# Varying an antibody Fv against a GIY-YIG domain protein

The target was a GIY-YIG domain-containing protein, or possibly one domain of it. The modelled binding site spanned a strand, an adjacent helix rich in charged residues, and loops near both ends of the chain.

Target: MEEKKETIQKNYTYILKCSDGTLYTGWTNDLTKRLKAHNDGRGARYTKTRRPVALAYYESFCSKEEAMRREYEIKHLTRKEKEKLIQNQKENPA

Starting Fv: VH: QVQLVQSGAEVKKPGASVKVSCKAFGYTSLYAPIHWVRQAPGQGLEWVGWIHPAYGGTRYAQKFQGRVTMTRDTSISTAYMELSRLRSDDTAVYYCARQSYGVVYMLDSWGQGTMVTVSS VL: DIQMTQSPSSVSASVGDRVTIACQASQYVSDEVNWYQQRPGKAPQLLIYKASTLYSGVPSRFSGSGSGTDFTLTINSLQPEDFATYYCQQVLYYPPTFGGGTKLEIK

Every structure and effect on binding described here came from computation, not experiment. H: and L: mark the antibody's heavy and light chains, each numbered sequentially, and target residues have no prefix. Each mutant was compared with the parent sequence, the best design up to that point.

## H:H52→A/H:S100→G

H:H52 in CDR-H2 rested against F61 and E66, while H:S100 in CDR-H3 made a backbone hydrogen bond with S60. Shrinking both weakened predicted binding. No reliable pose emerged, and neither substitution could be blamed alone.

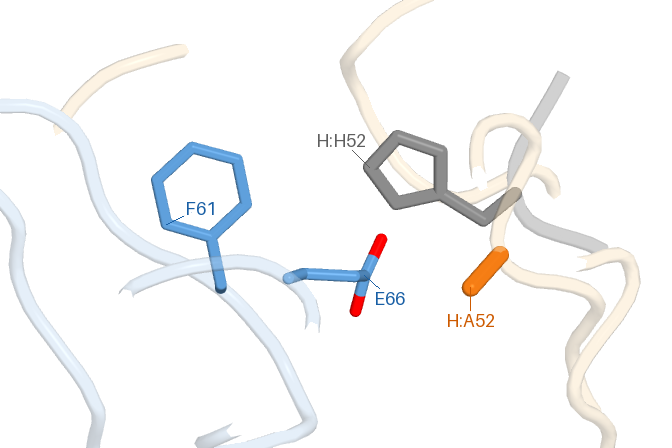
H:H52→A beside F61 and E66, with the old side chain gray, the new one orange and target residues blue. Each close-up shows one of several predicted models, with close polar atoms joined by dashes; the text follows the consensus of the predictions, so the two can differ.

## H:S100→R

Arginine replaced the serine that bonded with S60. The mutant ranked worse and could not be placed confidently on the target. A long, charged side chain may have fitted this part of the loop poorly.

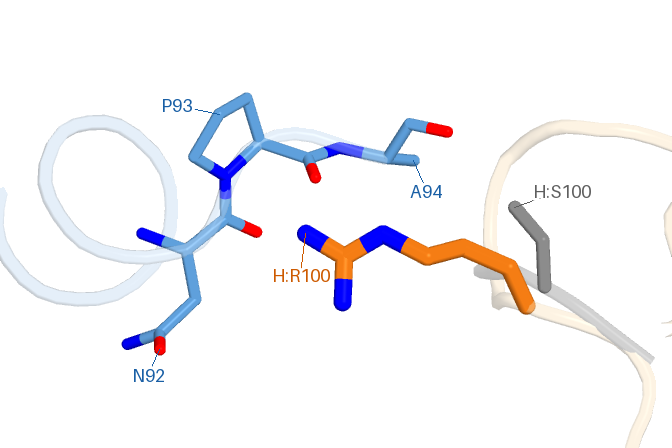
H:S100→R overlaid on the parent's pose, near N92, P93 and A94.

## H:H52→R

The histidine against F61 and E66 became arginine, and predicted affinity decreased. The pose was uncertain, but any attraction to E66 perhaps failed to make up for losing a ring beside F61.

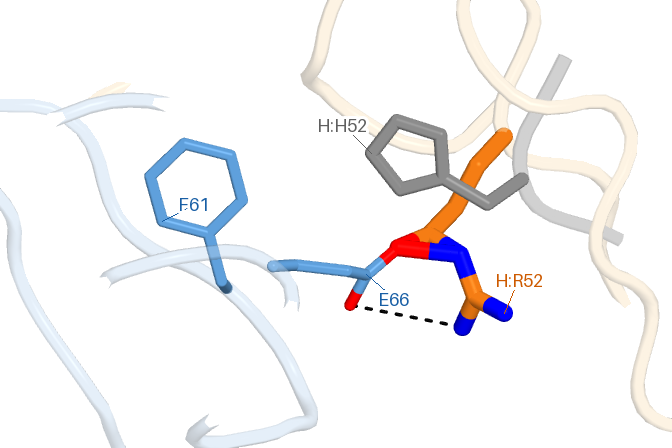
H:H52→R with F61 and E66.

## H:Q99→I/H:Y105→R

In CDR-H3, H:Q99 only grazed S60 and C62, whereas H:Y105 leaned on I8 and C62. This pair ranked far worse, with no dependable pose. Putting a charge beside hydrophobic I8 or removing the polar glutamine could each have contributed.

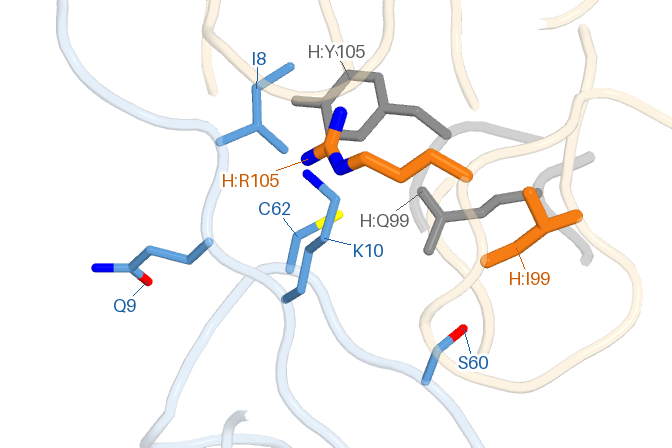
H:Q99→I/H:Y105→R overlaid on the parent's pose, near I8, K10, S60 and C62.

## H:H52→Y

Tyrosine took over the histidine's place against F61 and E66. Predicted affinity increased, and this mutant became the parent sequence.

The larger ring kept both contacts and reached C62, hydrogen bonding to its backbone. Aromatic packing combined with a polar tip probably suited this spot. Elsewhere, H:Y101 gained contacts with Q89 and N92, while H:S100 lost its bond with S60.

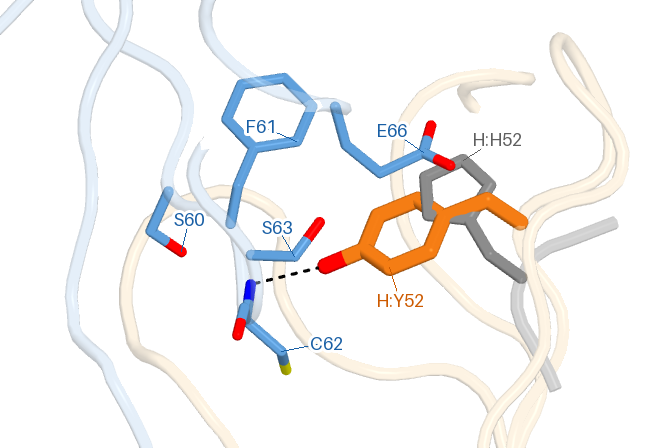
H:H52→Y among F61, C62 and E66.

## H:Q99→E

The glutamine skimming S60 and C62 became glutamate, similar in shape but negatively charged. Predicted binding was much weaker, and the pose was unresolved. Such sparse contacts did not explain the drop, though a charge at the base of CDR-H3 might have disturbed the loop.

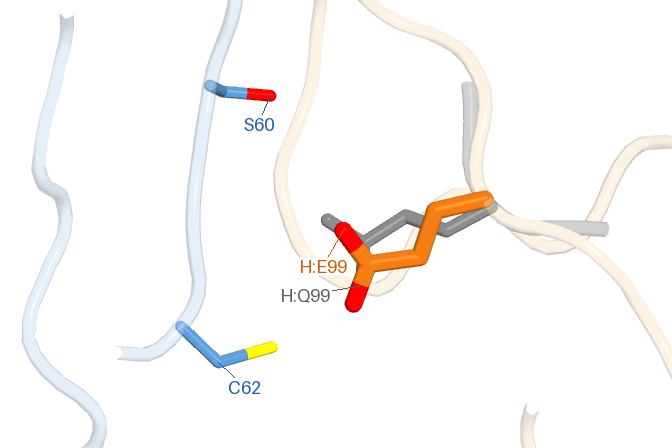
H:Q99→E near S60 and C62.

## H:Y55→L/H:G102→Q

H:Y55 lay against E66 and R69 on the helix, hydrogen bonding to E73 and the R70 backbone. H:G102 only brushed Y58, S60 and A94. Together, the substitutions were predicted to stabilize the complex, and both were carried forward.

Leucine kept the helix packing without those bonds. Glutamine settled against Y58, Q89 and A94, with hydrogen bonds to Y58, S60 and A94, although H:Y101 and H:V103 lost some of theirs. Filling the space beside glycine plausibly helped, but neither substitution was tested alone.

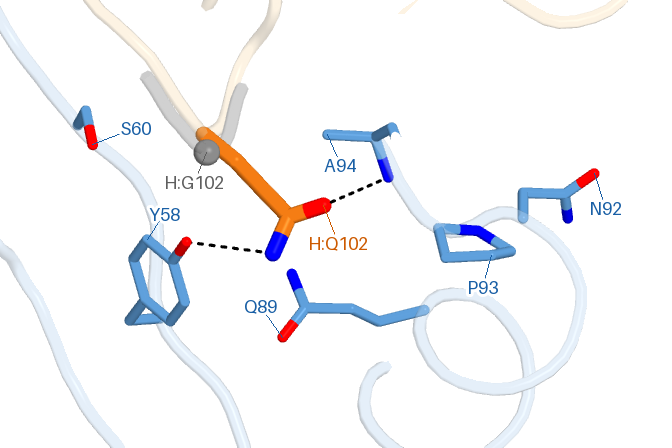
H:G102→Q with Y58, S60, Q89 and A94.

## H:W50→F

Phenylalanine replaced the CDR-H2 tryptophan that touched C62. The mutant ranked worse, even though that contact survived and others appeared with Q89 and T7. The contacts offered no clear explanation; perhaps the larger ring supported neighbouring loops.

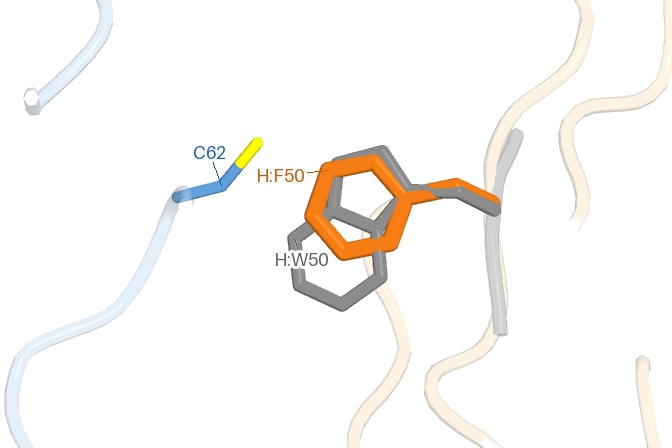
H:W50→F next to C62.

## H:L55→E

The leucine lying on E66 and R69 became glutamate, a change predicted to be harmful. It formed a salt bridge with R69 but no longer touched E66. Acidic neighbours on the helix may have offset the benefit of pairing charges.

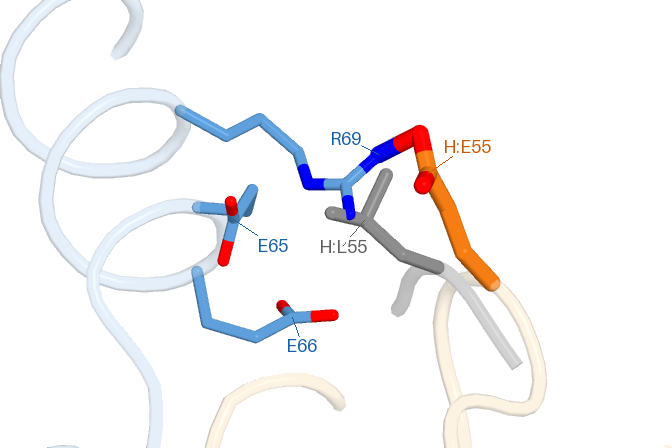
H:L55→E facing E65, E66 and R69.

## H:Y52→R

Arginine replaced the tyrosine that contacted F61, C62 and E66. Predicted affinity decreased sharply. The new residue made a salt bridge with E66 and a hydrogen bond to S63 but left F61 and C62, suggesting that the ring's packing and backbone bond were worth more.

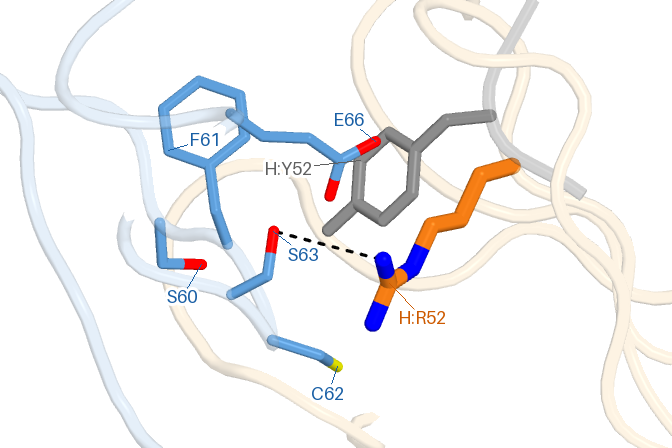
H:Y52→R near F61, C62, S63 and E66.

## H:Y31→L

In CDR-H1, H:Y31 nestled against F61, R70 and E73 and hydrogen bonded to E73. With leucine there, predicted binding was weaker. H:A54 gained contact with R69, but leucine made no lasting contact, probably because it lacked the ring's reach and flat face.

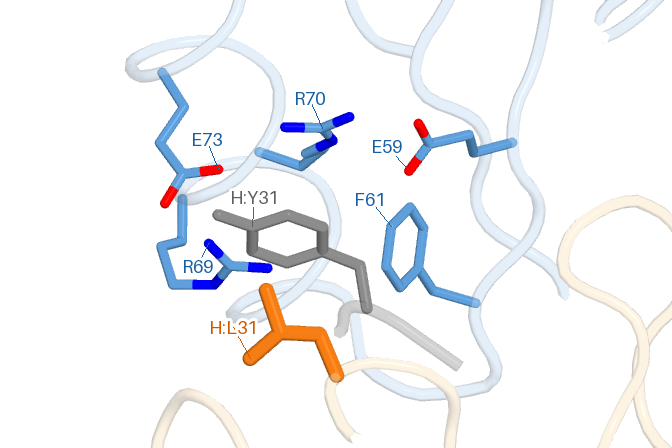
H:Y31→L with F61, R70 and E73.

## H:Y31→F/H:A54→V

This mutant removed the hydroxyl from H:Y31, the partner of E73, and enlarged H:A54, which lightly touched E66 and R69. It ranked about the same, so the parent sequence stayed. Phenylalanine contacted E59, F61 and R70, and valine met R69. The ring may have been sufficient, or valine may have compensated for the lost E73 bond.

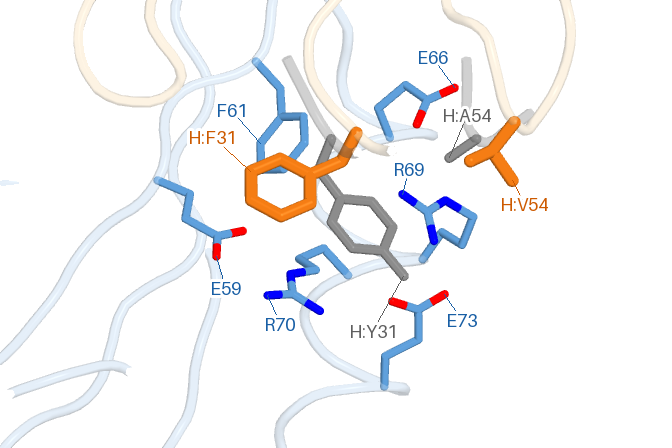
H:Y31→F/H:A54→V among E59, F61, R69, R70 and E73.

## H:Y105→M

Methionine replaced the tyrosine resting on I8 and C62. The substitution was predicted to be helpful and joined the parent sequence. Methionine kept only the I8 contact, while L:Y94 gained packing against T7. A flexible hydrophobic side chain may have let the target's N-terminal loop sit more comfortably.

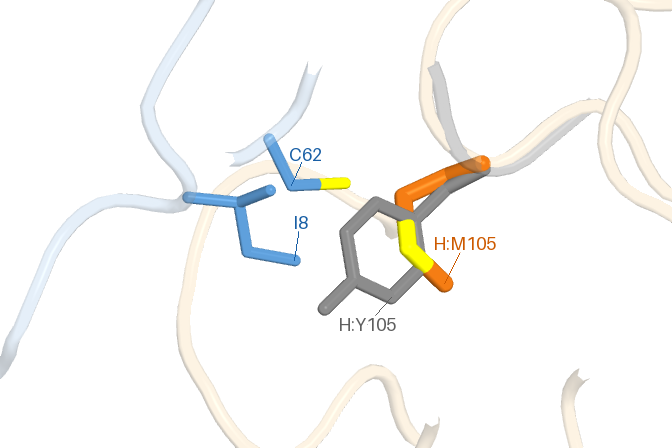
H:Y105→M beside I8 and C62.

## H:G57→S

H:G57 in CDR-H2 had no consistent contact with the target. Serine left predicted affinity essentially unchanged and was not kept. It touched and hydrogen bonded to E66, but those bonds may only have repaid the cost of displacing water.

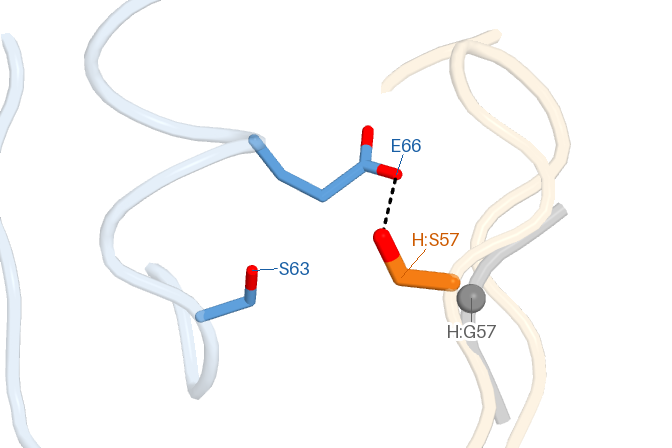
H:G57→S near S63 and E66.

## H:Y52→R/H:L55→Y

In the parent sequence, H:Y52 contacted F61, C62 and E66, and H:L55 lay along E65, E66 and R69. Changing both was predicted to destabilize the complex.

Arginine kept F61 and paired with E66, while tyrosine touched R69 and bonded to E73. Despite gains in CDR-H1, position 52 lost C62, and H:V104 lost F61 and C62. Looser packing there was a plausible cause, though the two effects could not be separated.

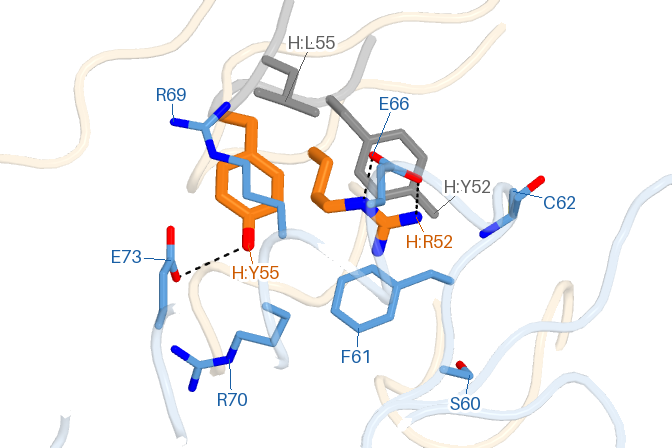
H:Y52→R/H:L55→Y with F61, C62, E66, R69 and E73.

## The resulting design

The best design carried H:H52→Y/H:Y55→L/H:G102→Q/H:Y105→M and ranked far better than the start, with a confidently predicted interface.

Final Fv: VH: QVQLVQSGAEVKKPGASVKVSCKAFGYTSLYAPIHWVRQAPGQGLEWVGWIYPALGGTRYAQKFQGRVTMTRDTSISTAYMELSRLRSDDTAVYYCARQSYQVVMMLDSWGQGTMVTVSS VL: DIQMTQSPSSVSASVGDRVTIACQASQYVSDEVNWYQQRPGKAPQLLIYKASTLYSGVPSRFSGSGSGTDFTLTINSLQPEDFATYYCQQVLYYPPTFGGGTKLEIK

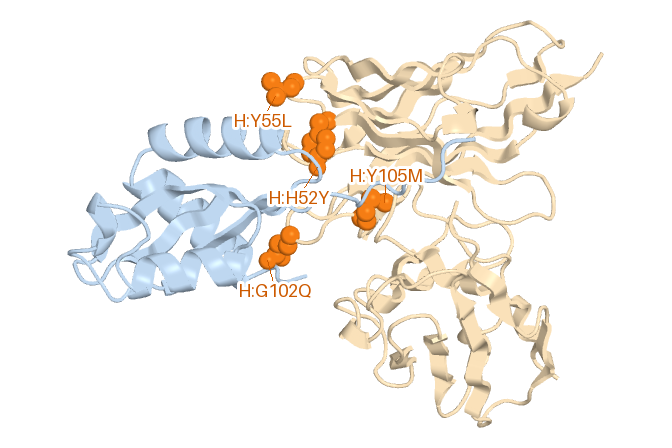
The whole complex, with the target pale blue, the binder pale orange and the substituted side chains as orange spheres.

## What this target wants from a binder

The predictions favored aromatic side chains around F61 and C62: tyrosine at H:52, tryptophan at H:50 and a ring at H:31. Along the charged helix, they preferred leucine to glutamate at H:55. In CDR-H3, they favored methionine at H:105 against I8 and, in combination with that leucine, glutamine at H:102 reaching Y58, Q89 and A94.

Positions that were never varied supplied the rest of the modelled interface. H:Y101, L:L92 and L:Y94 paired backbone to backbone with S60, I8 and E6, respectively. H:V104 covered S60 through C62, and salt bridges joined H:R59 to E6 and L:E32 to K10.

The predictions argued against replacing glutamine at H:99, despite its minimal contact, and against arginine at H:52 or H:100. Every mutant that introduced a charged residue ranked worse, even when it formed a salt bridge.